# Editing an antibody Fv against a PPOX class oxidoreductase

The target was a TIGR03667 family PPOX class F420-dependent oxidoreductase from unclassified Chloroflexota, or possibly one domain of it. The site combined hydrophobic side chains on several strands with an acidic turn, nearby loops and parts of helices.

Target sequence: MSEKLEKRLQEEAICWLTTVRQDGLPQPTPVWFLWQEGIFLIYSQPHARKVRNIRANPRVAINLNSDEWSNEVAIFYGRASLDFQPTPAHQVEAYLAKYRQGVADLGITPEEMAGEYSTAIWVVPDFVREE

Starting antibody Fv: VH: QVQLVQSGAEVKKPGSSVKVSCKASGYNFGIHAINWVRQAPGQGLEWMGRIFAAIDFADYNGKFKGRVTITADKSTSTAYMELSSLRSEDTAVYYCARVPHRTNALAYWGQGTLVTVSS VL: DIVMTQTPLSLPVTPGEPASISCRSSKSPQKSKSRRRLYWYLQKPGQSPQLLIYQLSNRLSGVPDRFSGSGSGTDFTLKISRVEAEDVGVYYCAQSNYFSFTFGGGTKVEIK

Modelled complex:
Amino acid sequence: MSEKLEKRLQEEAICWLTTVRQDGLPQPTPVWFLWQEGIFLIYSQPHARKVRNIRANPRVAINLNSDEWSNEVAIFYGRASLDFQPTPAHQVEAYLAKYRQGVADLGITPEEMAGEYSTAIWVVPDFVREE
Amino acid sequence: QVQLVQSGAEVKKPGSSVKVSCKASGYNFGIHAINWVRQAPGQGLEWMGRIFAAIDFADYNGKFKGRVTITADKSTSTAYMELSSLRSEDTAVYYCARVPHRTNALAYWGQGTLVTVSS
Amino acid sequence: DIVMTQTPLSLPVTPGEPASISCRSSKSPQKSKSRRRLYWYLQKPGQSPQLLIYQLSNRLSGVPDRFSGSGSGTDFTLKISRVEAEDVGVYYCAQSNYFSFTFGGGTKVEIK
């Protein structure tokens, strides 16, 4: 995994989490994420479609945005695990540091954000495509 | 203020098992992996595996897979490493260690637990 | 799997003189040198390993500036510009790929 990709994972605000419905329809959604120790940490509303999808099928993909010319492609394949009583997002120092401005832009407190996005999704990648 | 405190030294017979504990404090236990590293007398360091307690996910060095089991108890902020079918070459100091977010390096180490396997 | 080879195995030094420790990886830690997942540790007698250098060349807070790391590709070096008595111990290089850690065999630095 390149140095450029690692900087993108540290700095970019969103990635696309694709989950699969029970009927097989893939559903990409934009999410905030923290990349640390080789794993993605994502916070979600407990009843979100992506959470229901992961309960039925833990196989997921994550891709980053590309530039205008699609010169920067990064796709991660792996498995998701759910934690319904996680360490709250505002108590994860690195996550709060990354998204402090985003939380403020939403007009809510970090505590309010953590209360609403109270389910953690951990994605363990087992394969990475980088172009 | 991150602290990793390990259980005491053990003497074991060949063929038995040992379970070493590592109690963590000073951080949110579930969001950082606990790693296990061993060092045989006069030898170098050898990474054995790690656990993410929040999701009970353990990842192992293939050399030890099959004999090592790494677990955690979130309620006590304690990780465990169990090594089975002990042999004399498993005599070593066993360390738990943790990575800070920004370095991706094992920066916080327990004090080590000597396990002696002898008949 | 990655193998980390350190040289020399033993390095007797006179206090105040420089020391240099080499580490060679069987594979580049990063193809593009991303994060340069190369680390240096010191294990003093009777102690746990302590991190000195992370990501090739960054000193951990509290590590004296006489320690410096460098290198590229598969060849890496830790330098101590002026060895002090407190620097004795075994030095290890290490490599990480987010899934595992691989350590070198160690270099024992001792006062002659």

None of these binders was made or assayed; all structures and binding effects were predicted. Numbering runs sequentially along each chain, not by an antibody scheme. Binder residues are marked VH or VL, and unmarked residues belong to the target.

In the starting model, CDR-H1 and CDR-H2 hydrogen-bonded to Gln36 and Glu37 at the turn and covered a hydrophobic patch around Trp122. CDR-H3 also met the turn, while VL Arg37 formed a salt bridge with Glu6 on the target's N-terminal helix.

## Round 1: VH I31V and V99K

Together, VH I31V and V99K gave a large predicted loss. VH Ile31 in CDR-H1 had packed against Thr87, Val92 and Trp122, with its backbone bonded to Gln36, and VH Val99 in CDR-H3 had rested on Glu37. The variant could not be placed reliably on the target. Valine may have underfilled the first site, or lysine crowded the second despite its complementary charge. The starting design remained the running best.

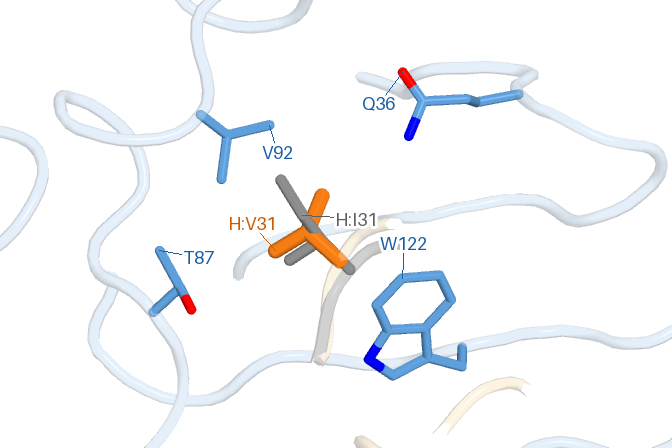
VH I31V is shown with Gln36, Thr87, Val92 and Trp122, with the old side chain gray, the new one orange and target residues blue. Here and below, any dashes link polar atoms that lie close in one sampled model; the text counts only contacts that most of the models share.

## Round 2: VL R36Y

The VL R36Y variant was predicted to bind more weakly and was dropped. VL Arg36 in CDR-L1 had no persistent target contact, and the variant's pose was uncertain, so contacts did not explain the result. Losing positive charge near an acidic helix was one possible cause.

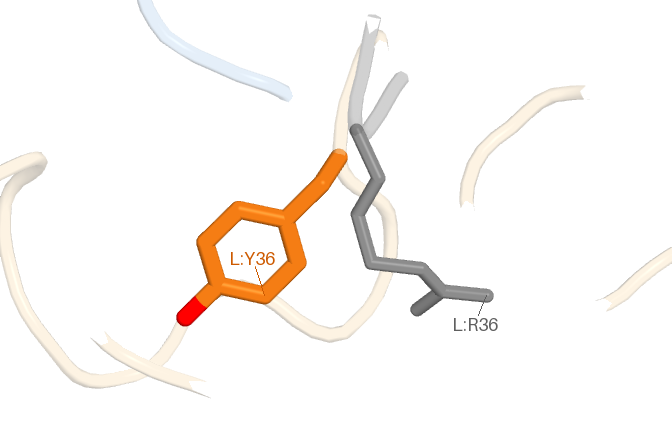
VL R36Y is shown with no target residue near enough to draw.

## Round 3: VH H32K and R50Y

With VH H32K and R50Y, the Fv was predicted to bind far more weakly. VH His32 in CDR-H1 had hydrogen-bonded to Glu37, and VH Arg50 in CDR-H2 to that residue's backbone. No dependable pose emerged. Lysine and tyrosine can both donate hydrogen bonds, but their reach and geometry may not have suited the turn. Neither was kept.

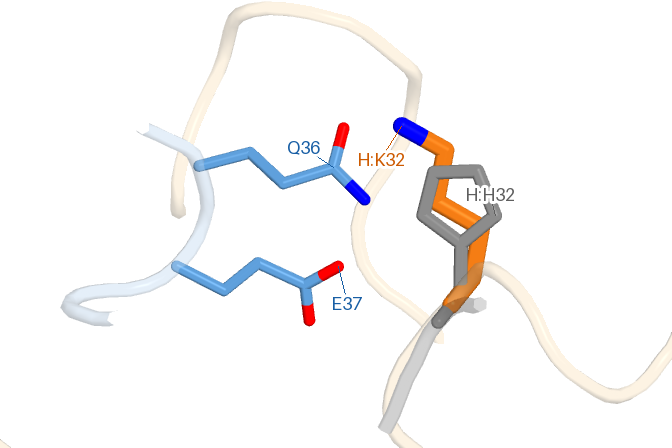
VH H32K is shown beside Gln36 and Glu37, with the variant laid onto the earlier design's pose.

## Round 4: VH I55L and H101L

Combining VH I55L and H101L produced a large predicted loss, and both were discarded. VH Ile55 in CDR-H2 had lain against Ser81 and Trp122, while VH His101 in CDR-H3 had hydrogen-bonded to Gln36 and touched Ala94. Leucine changed the branching at the first position and removed the polar ring at the second. Without a trustworthy pose, the cause stayed open.

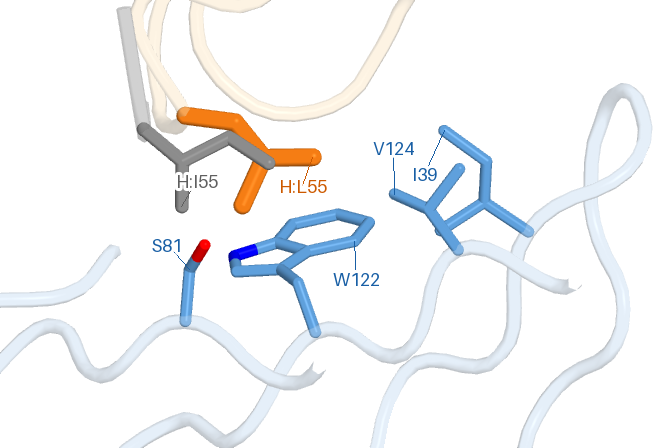
VH I55L is shown among Ile39, Ser81, Trp122 and Val124.

## Round 5: VL R35K

VL R35K left predicted binding about the same. The arginine in CDR-L1 had made no lasting contact, and the lysine only grazed Glu3. Elsewhere, VL Tyr98 lost its hydrogen bond to Glu6. This charge-preserving edit was not carried forward.

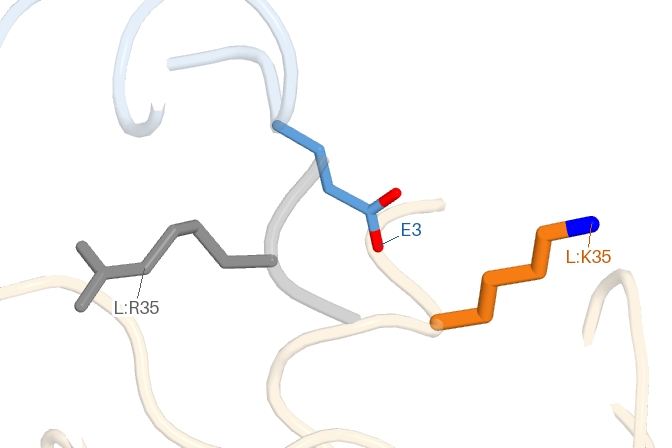
VL R35K is shown near Glu3, with the old binder laid onto the new pose.

## Round 6: VL R35N

VL R35N brought a predicted gain and became the running best. Like lysine, the shorter, neutral asparagine only brushed Glu3, so its direct contact did not explain the difference. The position evidently did not need a positive charge, even beside a glutamate.

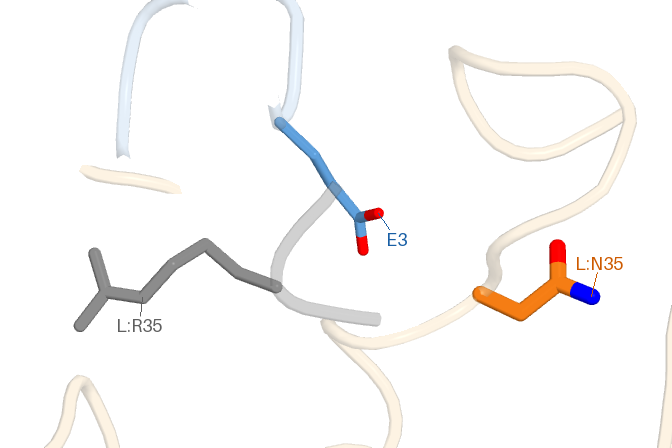
VL R35N is shown near Glu3, with the old binder laid onto the new pose.

## Round 7: VH V99A

The VH V99A variant was predicted to bind much more weakly, so valine stayed. It had packed against Glu37, whereas the alanine variant had no reliable pose. This single edit suggested that valine's branched bulk supported the turn or the base of CDR-H3. The lysine of round 1 might have disturbed the same fit.

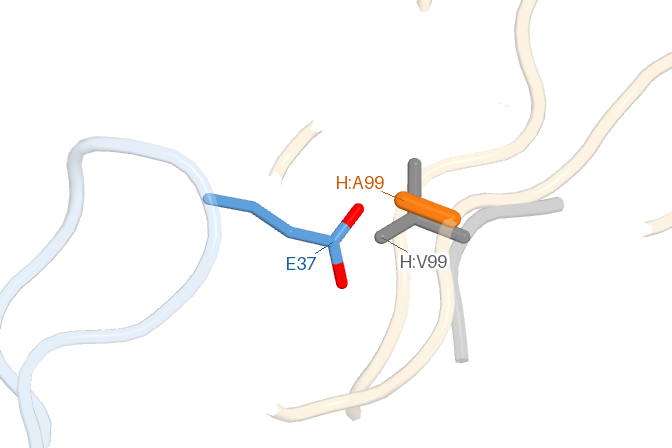
VH V99A is shown beside Glu37.

## Round 8: VL R36Y and F99Y

VL R36Y with F99Y led to a large predicted loss, leaving the running best unchanged. In that design, VL Arg36 now lay against Glu3, and VL Phe99 in CDR-L3 skimmed Gly38. The variant's placement was too uncertain to read. Round 2 cast suspicion on VL R36Y, although this pair did not separate the effects.

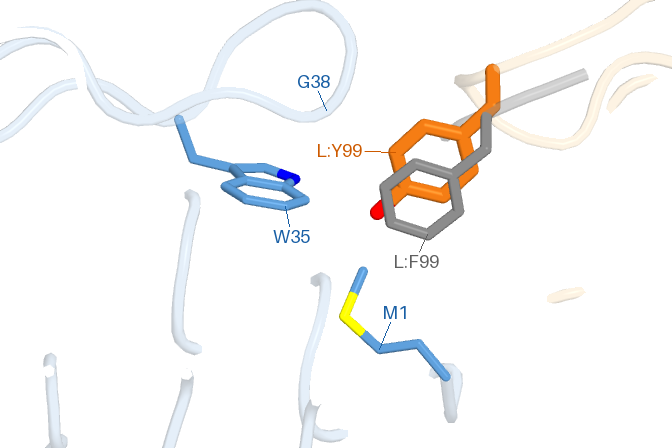
VL F99Y is shown with Met1, Trp35 and Gly38.

## Round 9: VH I31Y and VL F99Y

Carrying VH I31Y and VL F99Y, the Fv was predicted to bind more tightly, and both edits joined the running best. VH Tyr31 kept the backbone bond to Gln36 and the packing against Thr87, Val92 and Trp122. It also reached Leu41 and hydrogen-bonded to the Thr87 backbone. VL Tyr99 replaced a glancing contact with hydrogen bonds to Glu6 and Trp35 and packing along Trp35, Glu37 and Gly38.

Nearby, VH Phe52 gained contact with Gln36 and Trp122, and VH His32 lost its bond to Glu37. VH Asn28 exchanged its Thr87 packing and Gln91 backbone bond for a hydrogen bond to Thr87. Tyrosine's ring and hydroxyl plausibly suited both partly polar sites, but neither edit could be credited alone.

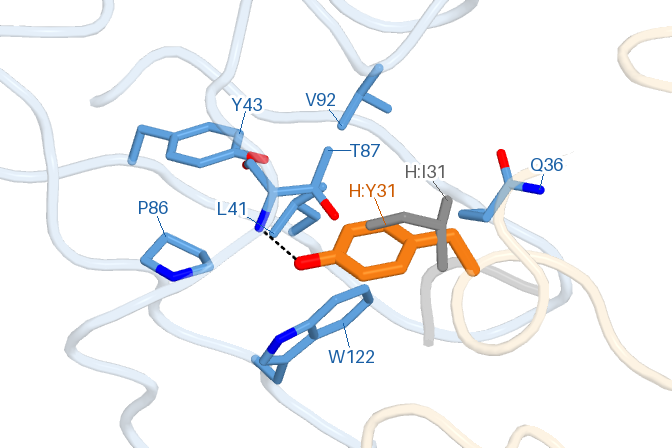
VH I31Y is shown with target residues including Gln36, Leu41, Thr87, Val92 and Trp122.

## Round 10: VH H101Y and VL S100R

VH H101Y with VL S100R yielded a predicted gain, and both were kept. VH His101 had by then contacted only Ala94, and the larger tyrosine spanned Leu34 as well. At VL position 100 in CDR-L3, neither serine nor arginine held a steady contact. Broader hydrophobic packing could have helped, as could positive charge near an acidic site; no variant distinguished the two.

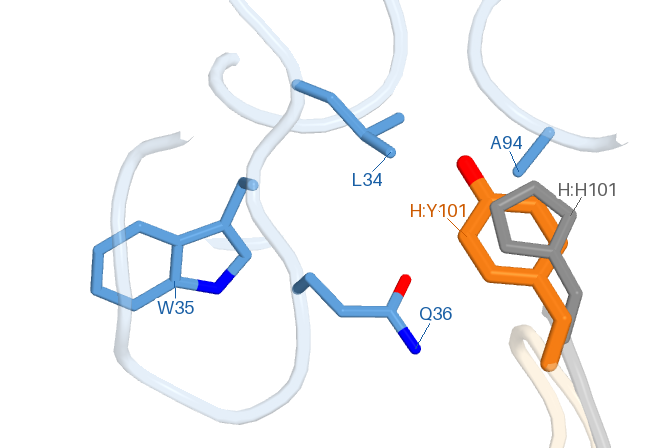
VH H101Y is shown with Leu34, Trp35, Gln36 and Ala94.

## Round 11: VH N28P

VH N28P resulted in a predicted loss and was set aside. The CDR-H1 asparagine had hydrogen-bonded to Thr87, whereas proline merely rested against it. The missing polar bond, or proline's constraint on the loop, probably accounted for the cost.

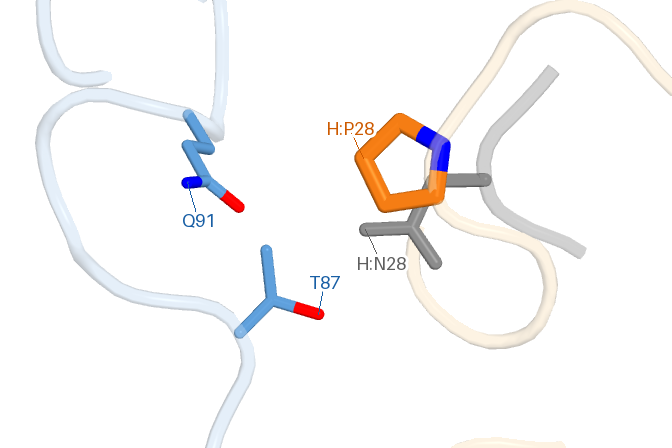
VH N28P is shown beside Thr87 and Gln91.

## Round 12: VH I55P

After VH I55P, predicted binding was essentially unchanged, and isoleucine was retained. It had touched Ile39 and Trp122, while proline reached only Trp122. However, VH Phe57 picked up Ile39, VH Phe52 met Glu37, and VL Arg36 formed a salt bridge with Glu3. These adjustments may have offset the lost packing.

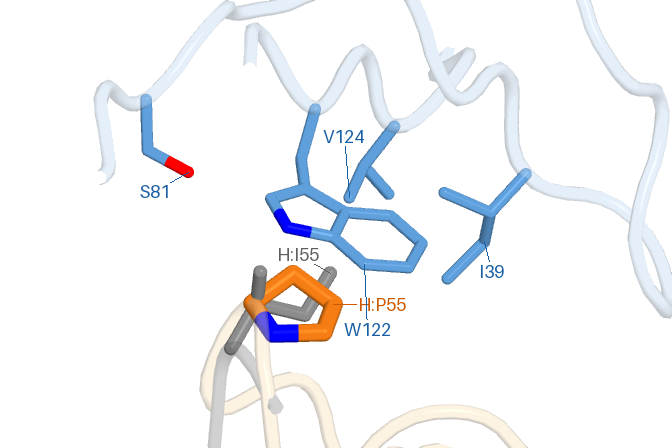
VH I55P is shown among Ile39, Ser81, Trp122 and Val124.

## Round 13: VH R102D

VH R102D made little difference to predicted binding and was not adopted. The CDR-H3 arginine had lain against Gln10 and bonded to its backbone, while aspartate had no persistent contact. Tolerance of a full charge reversal suggested that this contact contributed little.

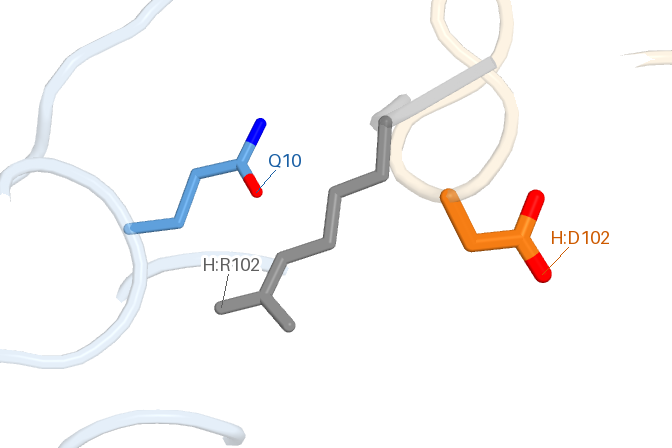
VH R102D is shown beside Gln10.

## Round 14: VH I55P and V99P

The variant with VH I55P and V99P was predicted to bind more weakly and was dropped. VH Pro55 again ceded Ile39 to VH Phe57. VH Pro99 packed against Glu37, which valine by then only grazed, and VH His32 switched its hydrogen bond from Gln36 to Glu37. Because VH I55P alone had been neutral, VH V99P was the likelier cause, perhaps through altered support for CDR-H3 despite the closer contact.

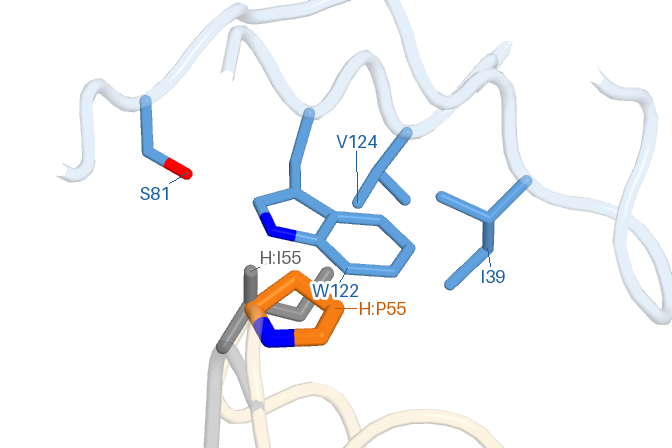
VH I55P is shown with Ile39, Ser81, Trp122 and Val124.

## Round 15: VH H32Y and I55P

Pairing VH H32Y with I55P gave a predicted loss, and the running best stood. VH Tyr32 touched Gln36 but lacked histidine's hydrogen bond to it. VH Pro55 behaved as before, VH Phe52 lost Trp122 while gaining Glu37, and VL Tyr98 bonded to the Met1 backbone. Comparison with round 12 implicated VH H32Y, whose larger ring may have fitted this polar site poorly.

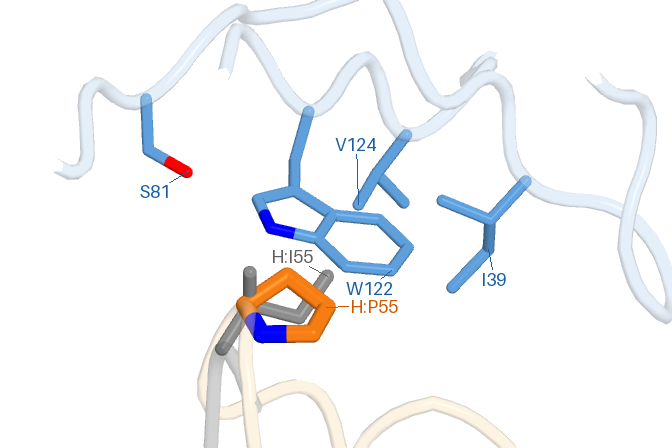
VH I55P is shown beside Ile39, Ser81, Trp122 and Val124.

## Round 16: VH R50L and F57M

With VH R50L and F57M, the Fv was predicted to bind far more weakly, and neither edit was kept. VH Arg50 had bonded to the Glu37 backbone, and VH Phe57 in CDR-H2 had covered Val124. The variant could not be positioned reliably. Leucine's side chain cannot hydrogen-bond, and methionine lacks a flat ring. Both pairs that replaced VH Arg50 had fared badly, hinting at its importance without isolating it.

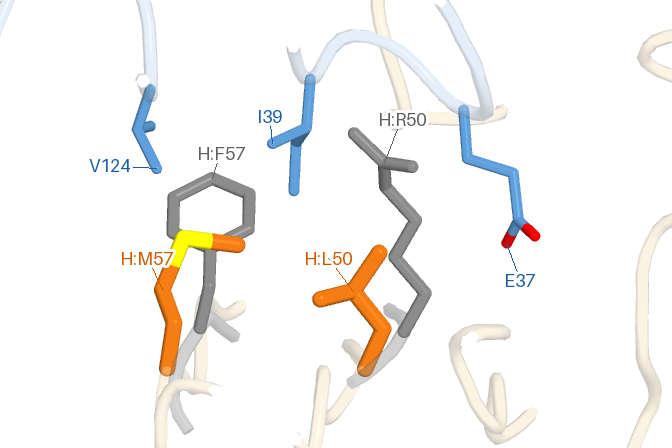
VH F57M and R50L are shown with Glu37, Ile39 and Val124.

## Round 17: VH A33G and I55P

VH A33G with I55P was predicted to bind about as tightly as the running best and was not carried forward. VH Gly33 in CDR-H1 preserved alanine's backbone bond to Glu37, which needed no side chain. VH Pro55 this time retained both Ile39 and Trp122. Added contacts from VH Phe52, VH Phe57 and VL Tyr98 brought no evident benefit.

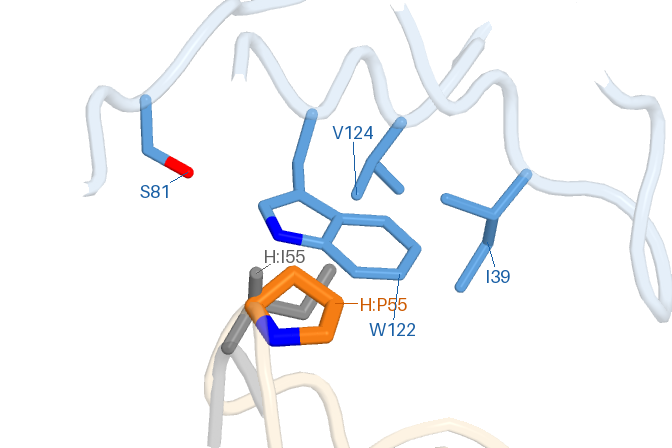
VH I55P is shown near Ile39, Ser81, Trp122 and Val124.

## The final design

The overall best came from round 10 and carried VH I31Y and H101Y with VL R35N, F99Y and S100R. It was predicted to bind far more tightly than the start, and its interface was modelled with confidence.

Final sequence: VH: QVQLVQSGAEVKKPGSSVKVSCKASGYNFGYHAINWVRQAPGQGLEWMGRIFAAIDFADYNGKFKGRVTITADKSTSTAYMELSSLRSEDTAVYYCARVPYRTNALAYWGQGTLVTVSS VL: DIVMTQTPLSLPVTPGEPASISCRSSKSPQKSKSNRRLYWYLQKPGQSPQLLIYQLSNRLSGVPDRFSGSGSGTDFTLKISRVEAEDVGVYYCAQSNYYRFTFGGGTKVEIK

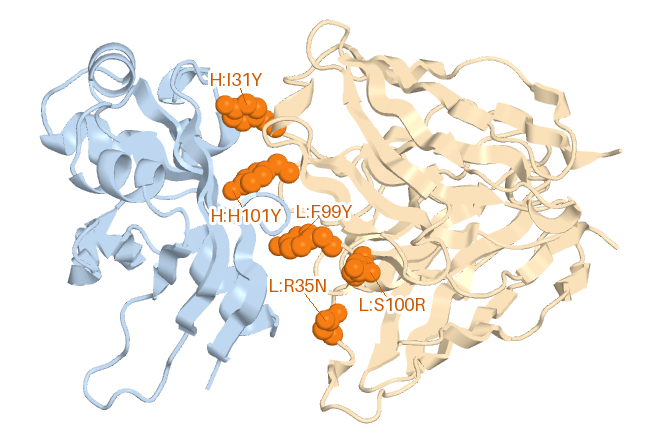
The whole final complex is shown with the target pale blue, the binder pale orange and side chains that differ from the start as orange spheres.

## What this target wants from a binder

At the Gln36 and Glu37 turn, the predictions favored well-placed hydrogen bonds from VH His32, VH Arg50 and the backbones of VH residues 31 and 33. Over Ile39, Trp122 and Val124, the favored design kept a nonpolar cover of VH Phe52, VH Ala54, VH Ile55 and VH Phe57.

Around this core, the predictions favored tyrosines, although each arrived in a paired edit. VH Tyr31 and VL Tyr99 combined packing with hydrogen bonding, and VH Tyr101 covered Leu34 and Ala94. At the acidic helix, VL Arg36 met Glu3 and VL Arg37 paired with Glu6, yet neutral asparagine was preferred at VL position 35.

The predictions tolerated glycine at VH position 33, proline at VH 55 and aspartate at VH 102. They argued against replacing VH Val99, putting proline at VH 28 or tyrosine at VL 36, and, on the evidence of paired edits, giving up the hydrogen-bonding side chains of VH His32 and VH Arg50.